Client: The target is the bacterial hydrogenase maturation factor HypA. How does a binder cover a site that mixes greasy helical side chains with loops bearing acidic groups and exposed backbone?

The target sequence is: MVQSLLGLVEQYAEESGAHAVTKVVVQIGVLSGIEPHLLEIAFNTFKEGTVAQDAELVMEIEPLRLVCQDCGGEFSKEELSAVCPGCGSLNTEITGGEDMYLKSLEMECDEEKAEG

The starting minibinder, of 92 residues, is: SRILYEFLESAKRAKRAGNELAFFFYASELLGFSILAMRGGKERDIREFLGGLSREERREMFEAFDEFMERFYPSERDKESYRRVKGLLGLN

The predicted pose of the binder on its target:
């Protein structure tokens, strides 16, 4: 998985004309089952020799997000709870917090100044 | 080596819980670590890790590795490295 993430990072760097990626921001859902310290170990291992070899990994924990199907209210939970705080409905659907994905990159682009 | 066991235990928990995303993450990284170590001439380290696994743990891990090799490692170079990893345990 990290190798696929780094492949995507390299693709974006090439498309942007960047010579280095300085920061990689990943969102990790609370229910993803992915432990941040293990993701960081894998990232640091496989980033060697890539445009991201000196990049900082920033991991943001995404809370569980739900929408109430009865009142339409959106709410967040640190733990799984199906009860809508606005109307008390049990008819709720998870809309976030179960996945891991690349959120953003910071890059250094190789914009040559005048030869001098 | 302690890091490899953490990934293994996390993969096993994820598989038991039916969490396909987490299982995919941990198992695919274990395979990647094994291929990287083989290329780096660290056959002793891989043999020690794999040799320390129970019979059932090895069976489960290599079942997953076979699947991930087909899905994510199309190169013959990676496939050769993987065959060498399996050869350390006499699985070829």
């Amino acid at each position: 998985m990290v190798q696929s993430l780094l492949g995507l990072v390299e693709q974006y760097a090439e498309e942007s004309g960047a010579h280095a990626v300085t920061k990689v921001v990943v969102q990790i859902g609370v229910l993803s089952g992915i432990e941040p310290h293990l993701l960081e170990i894998a990232f640091n291992t496989f980033k060697e020799g890539t445009v991201a070899q000196d990049a900082e990994l920033v991991m943001e924990i995404e809370p569980l997000r739900l929408v109430c199907q009865d009142c339409g209210g959106e709410f967040s939970k640190e733990e799984l709870s199906a009860v809508c705080p606005g109307c008390g409905s049990l008819n709720t659907e998870i809309t976030g917090g179960e996945d891991m994905y690349l959120k953003s990159l910071e890059m250094e682009c190789d914009e040559e100044k005048a030869e001098g | 080596s302690r890091i490899l066991y953490e990934f293994l235990e996390s993969a096993k928990r994820a598989k038991r819980a039916g969490n396909e995303l987490a299982f995919f993450f941990y198992a695919s990284e274990l395979l990647g670590f094994s291929i990287l170590a083989m290329r780096g001439g660290k056959e002793r380290d891989i043999r020690e890790f794999l040799g320390g696994l129970s019979r059932e743990e090895r069976r489960e891990m290599f079942e997953a590795f076979d699947e991930f090799m087909e899905r994510f490692y199309p190169s013959e170079r990676d496939k050769e490295s993987y065959r060498r990893v399996k050869g350390l345990l006499g699985l070829n």

Consultant: It has to bury nonpolar surface without stranding polar groups away from water. Every structure and outcome here is computed rather than measured. At the start, the binder's second helix supplies most of the contacts, with help from its first.

Client: Good or bad for binding: swapping the binder's Phe25 to Val and Gly32 to Ile?

Consultant: Very bad, by prediction. On the second helix, Phe25 lies against target Met1, Ile34 and Leu39, while Gly32 grazes target Phe46. The mutant has no reliable pose; lost packing or new crowding could be responsible.

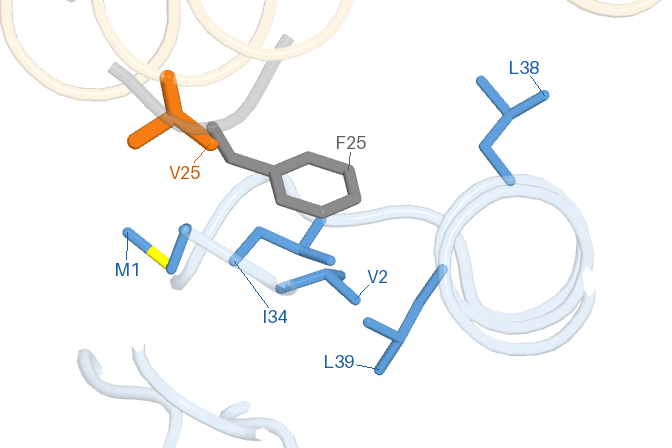
Phe25 to Val on the earlier pose, with the old side chain gray, the new orange, and target residues including Met1, Ile34 and Leu39 blue. Throughout, dashed lines are the polar contacts of just the one model drawn; a bond that most other predictions lack is treated as absent in the text.

Client: How do Ala22 to Asn and Tyr26 to Lys affect recognition?

Consultant: Predicted recognition suffers badly, and the placement becomes uncertain. Binder Ala22 rests on target Gly33, and binder Tyr26 hydrogen-bonds to the target backbone at Gly33 and Glu35. Either swap could spoil that close fit.

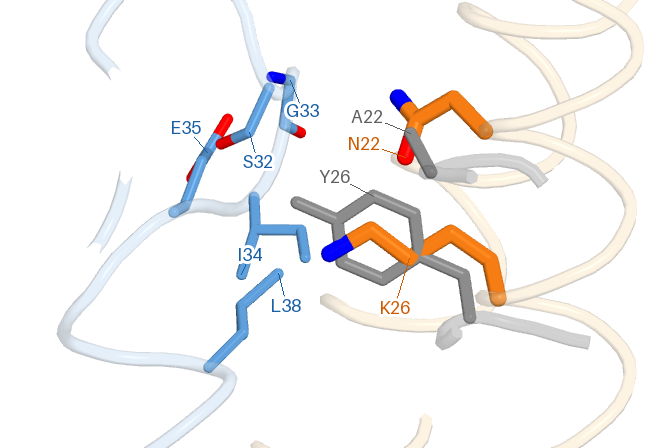
Tyr26 to Lys and Ala22 to Asn on the earlier pose, beside target Gly33 and Glu35.

Client: Does Arg58 to Leu improve recognition?

Consultant: No, modelled recognition worsens sharply, leaving no trustworthy pose. Arg58, on the binder's fourth helix, has no lasting target contact, so the contacts don't explain this.

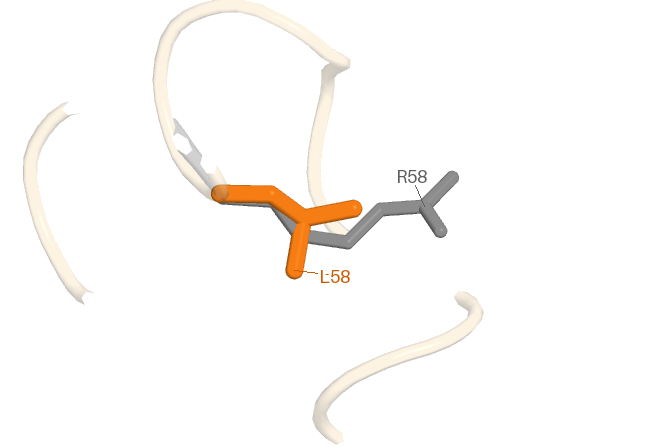
Arg58 to Leu on the earlier pose, with no target residue nearby.

Client: Does the Ala22 to Leu mutant show enhanced affinity over the running best?

Consultant: No, predicted affinity is greatly diminished, with no convincing complex. The binder's small alanine meets target Gly33, where leucine probably lacks room.

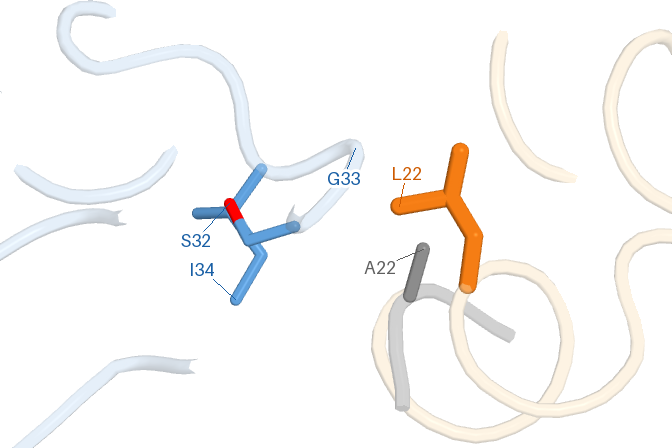
Ala22 to Leu on the earlier pose, beside target Ser32, Gly33 and Ile34.

Client: Would a mutant with Phe24 to Asp and Phe72 to Tyr bind less well?

Consultant: No, it is predicted to bind far better and becomes the running best. Binder Phe24 leans on target Met1, which Asp24 only brushes. On the fourth helix, Tyr72 reaches target Gln3 and Ser4, where Phe72 has no steady contact. Added polarity may suit this end of the target, but neither swap can take sole credit.

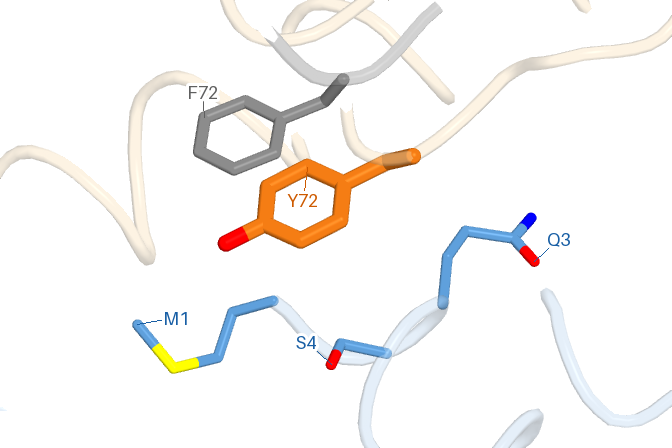
Phe72 to Tyr beside target Met1, Gln3 and Ser4.

Client: Would you expect Asp24 to His with Leu36 to Ala to help engagement?

Consultant: No, I expect it to hinder engagement greatly. Binder His24 packs against target Met1, but Ala36 gives up leucine's contact with target Phe46, and binder Tyr72 leaves target Ser4. Uncovering that phenylalanine may be part of the cost.

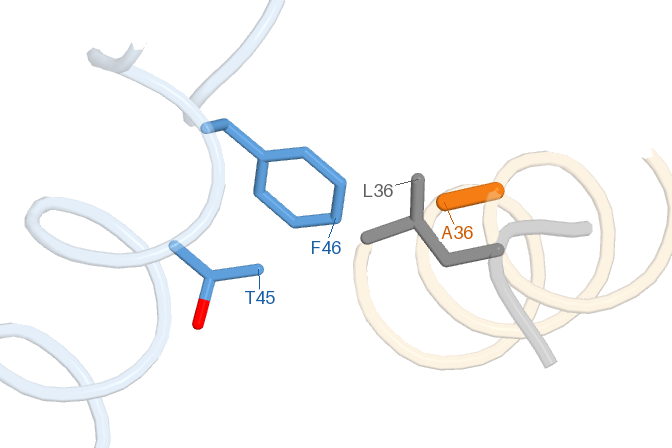
Leu36 to Ala beside target Thr45 and Phe46.

Client: Is Phe49 to Val good or bad for binding?

Consultant: Good, by prediction, and it is carried forward. Neither side chain at this third-helix position steadily touches the target. Binder Phe33 gains target Ile41 while binder Phe7 loses target Ala42, suggesting an indirect effect on how the helices sit.

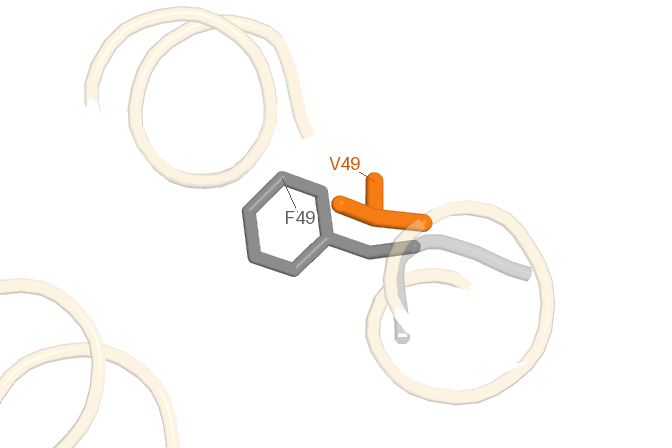
Phe49 to Val, with no target residue nearby.

Client: What do Leu21 to Phe and Glu29 to Ala do to recognition?

Consultant: Predicted recognition looks essentially the same, so neither is kept. Binder Phe21 retains leucine's contacts with target Ser32, Ile34 and Asp99, adding Met1 and Met100. Binder Ala29 forfeits glutamate's hydrogen bonds to the target backbone at Met1 and Val2. The swaps may offset each other.

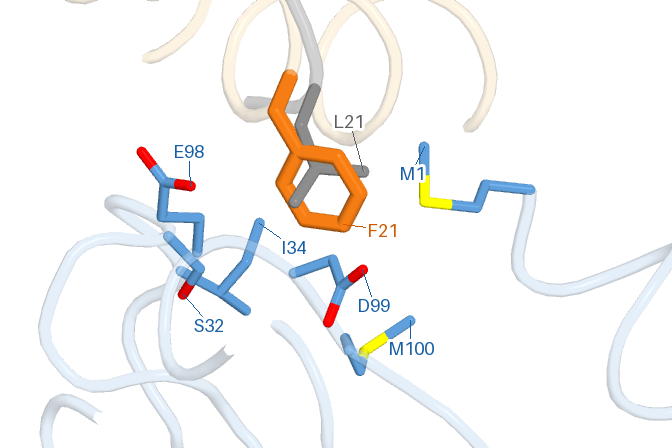
Leu21 to Phe beside target Met1, Ile34, Asp99 and Met100.

Client: Does Ala22 to Leu with Phe33 to Gly confer better recognition?

Consultant: No, computed recognition is far worse, with no dependable pose. Glycine removes the binder ring covering target Ile41, Ala42, Thr45 and Phe46. However, Leu22 is already damaging alone, so glycine's share is unclear.

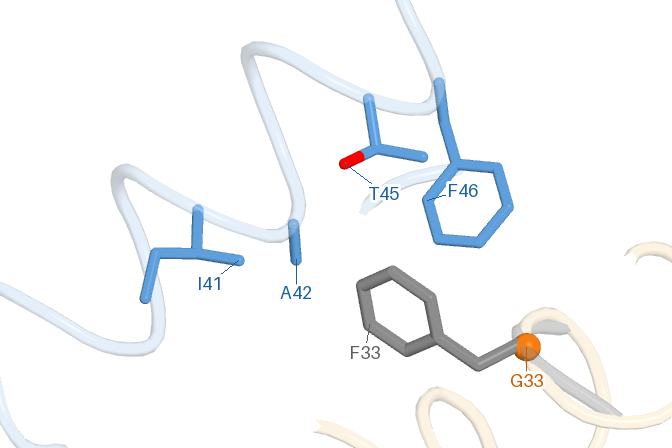
Phe33 to Gly on the earlier pose, beside target Ile41, Ala42, Thr45 and Phe46.

Client: Is affinity enhanced by Glu29 to Ala with Tyr73 to Phe?

Consultant: Yes, predicted affinity rises, making this the running best. Ala29 again loses the backbone hydrogen bonds, but binder Phe7, Asp24 and Phe25 gain packing against target Ala42, Met1 and Val2, respectively. Either ring at binder loop position 73 meets target Gln3. Removing a charge from greasy surroundings may repay the lost bonds, though the swaps aren't separated.

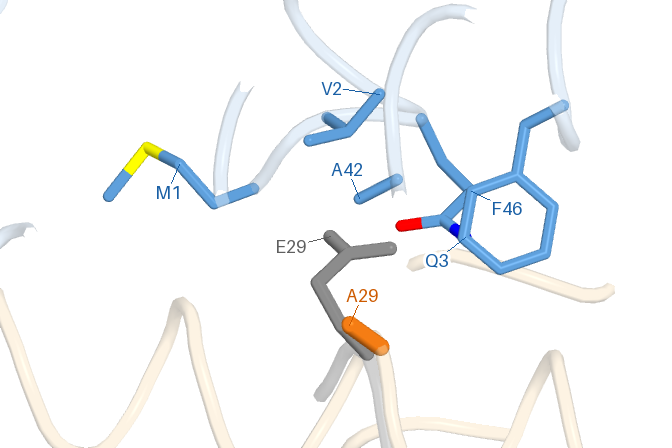
Glu29 to Ala beside target Met1, Val2, Ala42 and Phe46.

Client: Would Ile3 to Val with Ser28 to Ile bind less well than the running best?

Consultant: Yes, less well in the prediction. On the binder's first helix, the shorter Val3 loses target Ile41. Binder Ile28 touches target Gln3 but cannot reproduce serine's hydrogen bond to the target's Met1 backbone.

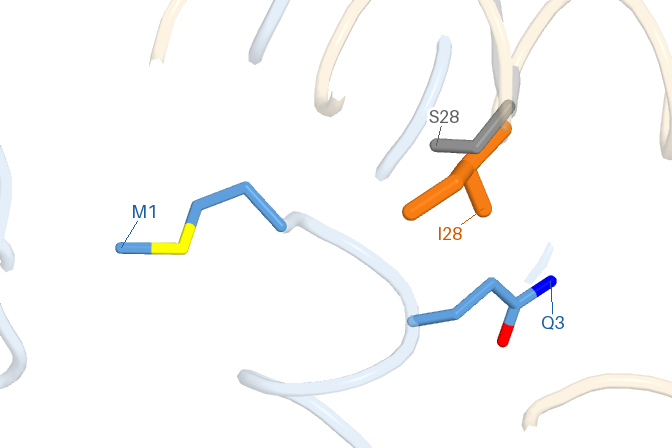
Ser28 to Ile beside target Met1 and Gln3.

Client: Should Ser10 to Ile with Ser28 to Trp help the binder engage?

Consultant: No, it is expected to hinder engagement severely. Binder Ile10 gains target Glu35 and Leu38, and binder Trp28 reaches target Ser4 and Phe46. Yet Ser28's hydrogen bond goes, and binder Phe25 loses target Leu38 and Ala42. The added bulk may displace more useful contacts.

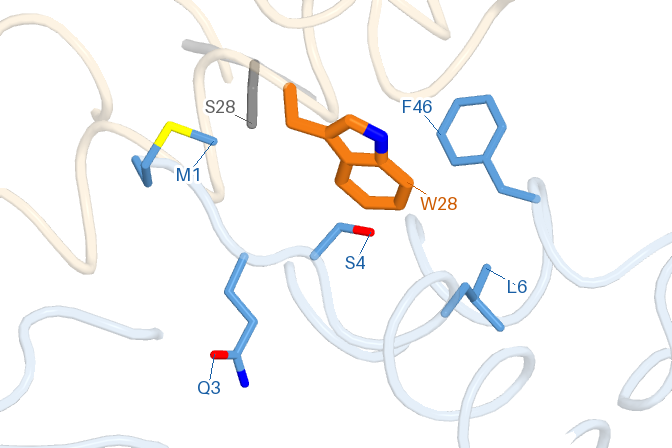
Ser28 to Trp beside target Met1, Ser4 and Phe46.

Client: Good or bad: Ser28 to Val with Phe33 to Val?

Consultant: Very bad for predicted binding. The serine's bond to target Met1 disappears, and binder Val33 only skims target Thr45 and Phe46, which the ring covers. Valine also tends to suit helices poorly.

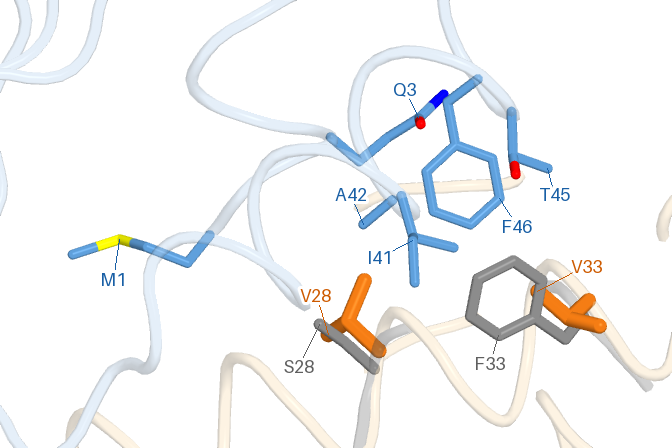
Phe33 to Val and Ser28 to Val beside target Met1, Thr45 and Phe46.

Client: Can you explain the effect of Leu21 to Glu with Gly32 to Ala?

Consultant: Modelled recognition suffers greatly. Binder Leu21 nestles among target Met1, Ser32, Ile34 and Asp99, whereas glutamate puts a negative charge near that aspartate. Repulsion and lost packing are plausible causes, though binder Ala32 also now presses on target Phe46.

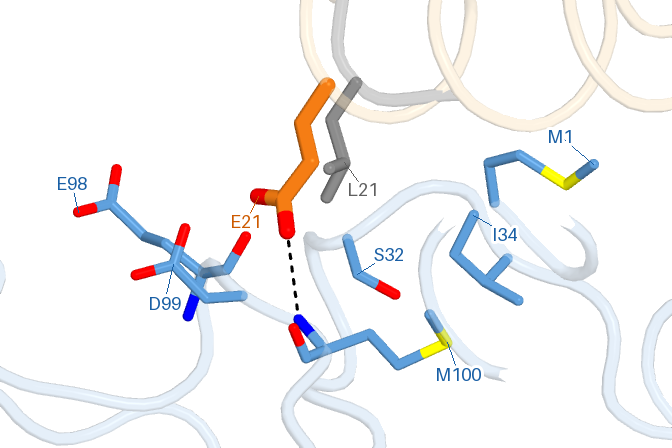
Leu21 to Glu beside target Ile34, Glu98 and Asp99.

Client: Do Ser28 to Leu and Phe73 to Thr improve recognition?

Consultant: No, predicted recognition falls steeply, and no pose is credible. The swaps remove both the hydroxyl that bonds to target Met1 and the ring that rests on target Gln3.

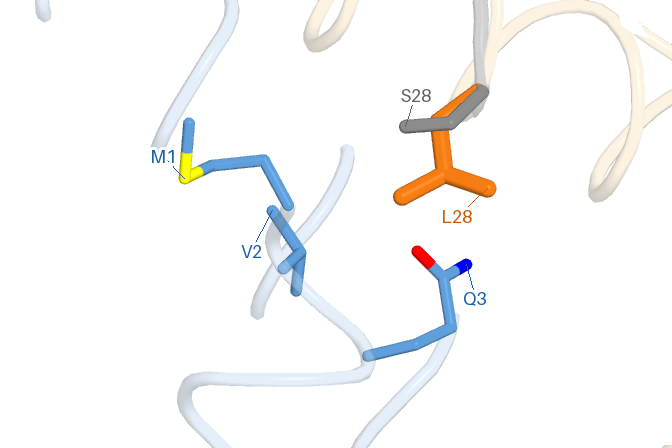
Ser28 to Leu on the earlier pose, beside target Met1, Val2 and Gln3.

Client: Does the mutant with Phe7 to Leu and Ala29 to Ile show enhanced affinity?

Consultant: No, computed affinity is much diminished. Binder Ile29 reaches target Val2, Ala42 and Phe46, but binder Leu7 loses the ring's hold on target Leu38 and Ala42. Leucine may be too short, or isoleucine may wedge the surfaces apart.

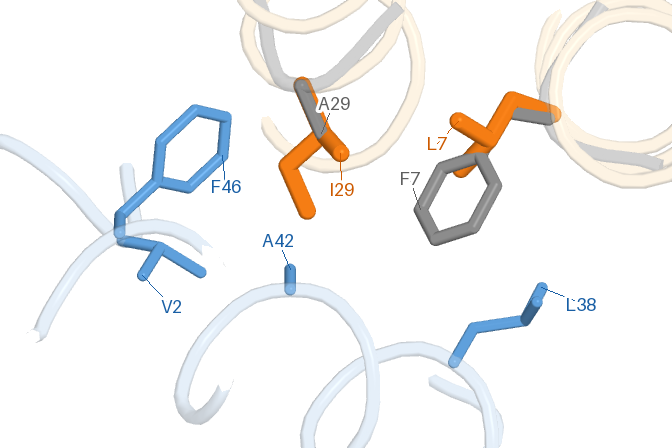
Ala29 to Ile and Phe7 to Leu beside target Val2, Leu38, Ala42 and Phe46.

Client: Would the Ser28 to Thr mutant bind less well?

Consultant: Yes, it is predicted to bind less well. Threonine keeps a hydroxyl, yet touches target Gln3 instead of bonding to Met1, and binder Phe25 loses target Leu38. The extra methyl probably upsets the geometry, consistent with the setbacks in every mutant carrying a larger residue here.

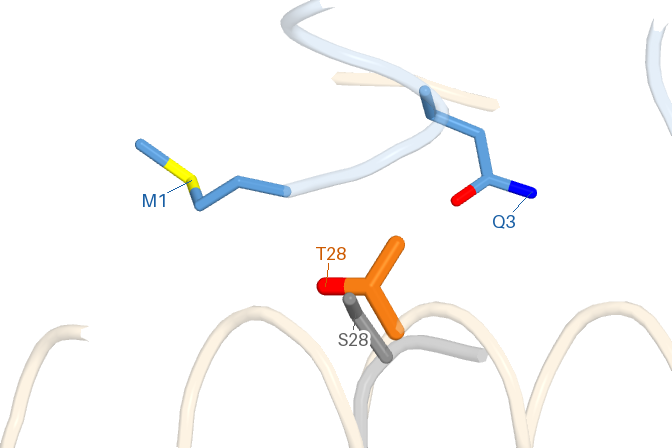
Ser28 to Thr beside target Met1 and Gln3.

Client: Would you expect Leu21 to Ile with Asp24 to Leu to help?

Consultant: No, I expect much poorer engagement. Binder Ile21 keeps only a faint touch on target Asp99, suggesting that shape matters as well as greasiness. Binder Leu24 also loses the hydrogen bond that Asp24 now makes to the target's Met1 backbone.

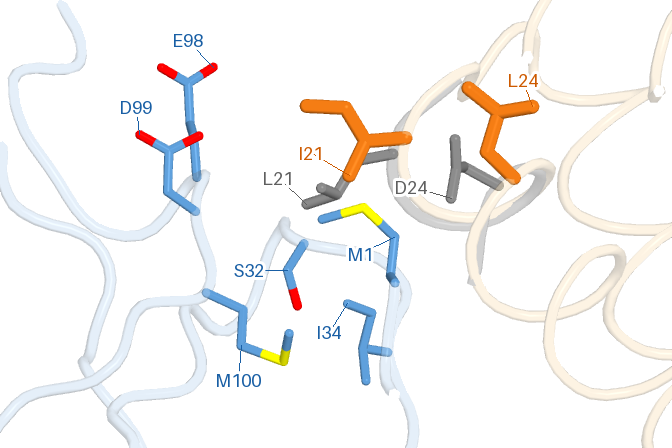
Leu21 to Ile and Asp24 to Leu beside target Met1, Ile34 and Asp99.

Client: Good or bad for binding: Tyr26 to Ser?

Consultant: Very bad, by prediction. The binder's tyrosine lies on target Leu38 while bonding to the backbone of Gly33 and Glu35; serine appears too short for either job. A new salt bridge between binder Arg13 and target Glu35 doesn't compensate.

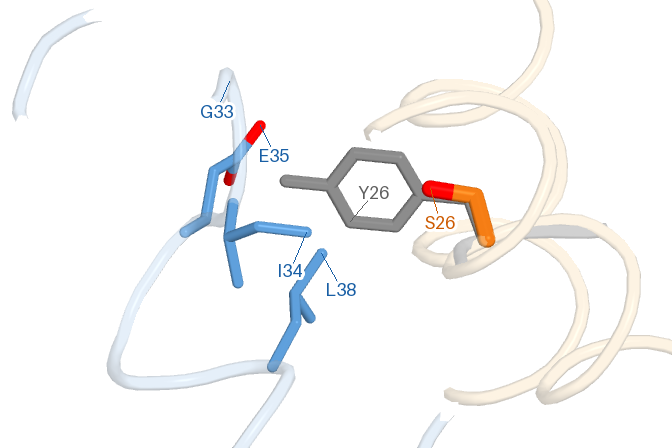
Tyr26 to Ser beside target Gly33, Glu35 and Leu38.

Client: Which design is best overall?

Consultant: The one combining Phe24 to Asp, Glu29 to Ala, Phe49 to Val, Phe72 to Tyr and Tyr73 to Phe. It is predicted to bind far better than the start, with a confidently modelled interface.

Its sequence is: SRILYEFLESAKRAKRAGNELAFDFYASALLGFSILAMRGGKERDIREVLGGLSREERREMFEAFDEFMERYFPSERDKESYRRVKGLLGLN

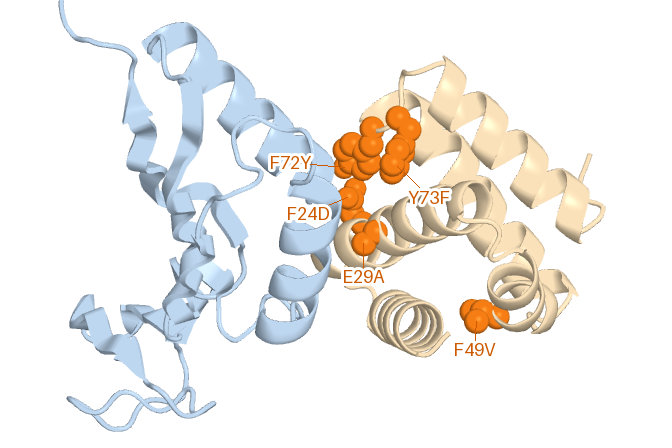
The final complex, with the target pale blue, the binder pale orange and side chains that differ from the start as orange spheres.

Client: What does this target want from a binder?

Consultant: The predictions favor nonpolar cover for the target helix from Leu38 to Phe46, supplied by binder Ile3, Phe7, Phe25, Phe33 and Leu36. Binder Leu21 fits between the target's loops, and a ring at binder position 73 meets target Gln3. Exposed target backbone takes hydrogen bonds from binder Asn19, Asp24, Tyr26 and Ser28.

On the binder, single swaps most clearly support a small Ala22, the long reach of Tyr26, a compact Ser28 and, away from the interface, Val49 and Arg58. Paired swaps suggest keeping positions 29 and 32 small. The predictions argue against bulk at 22 or 28, shrinking the rings that cover the target helix, and placing a negative charge beside target Asp99.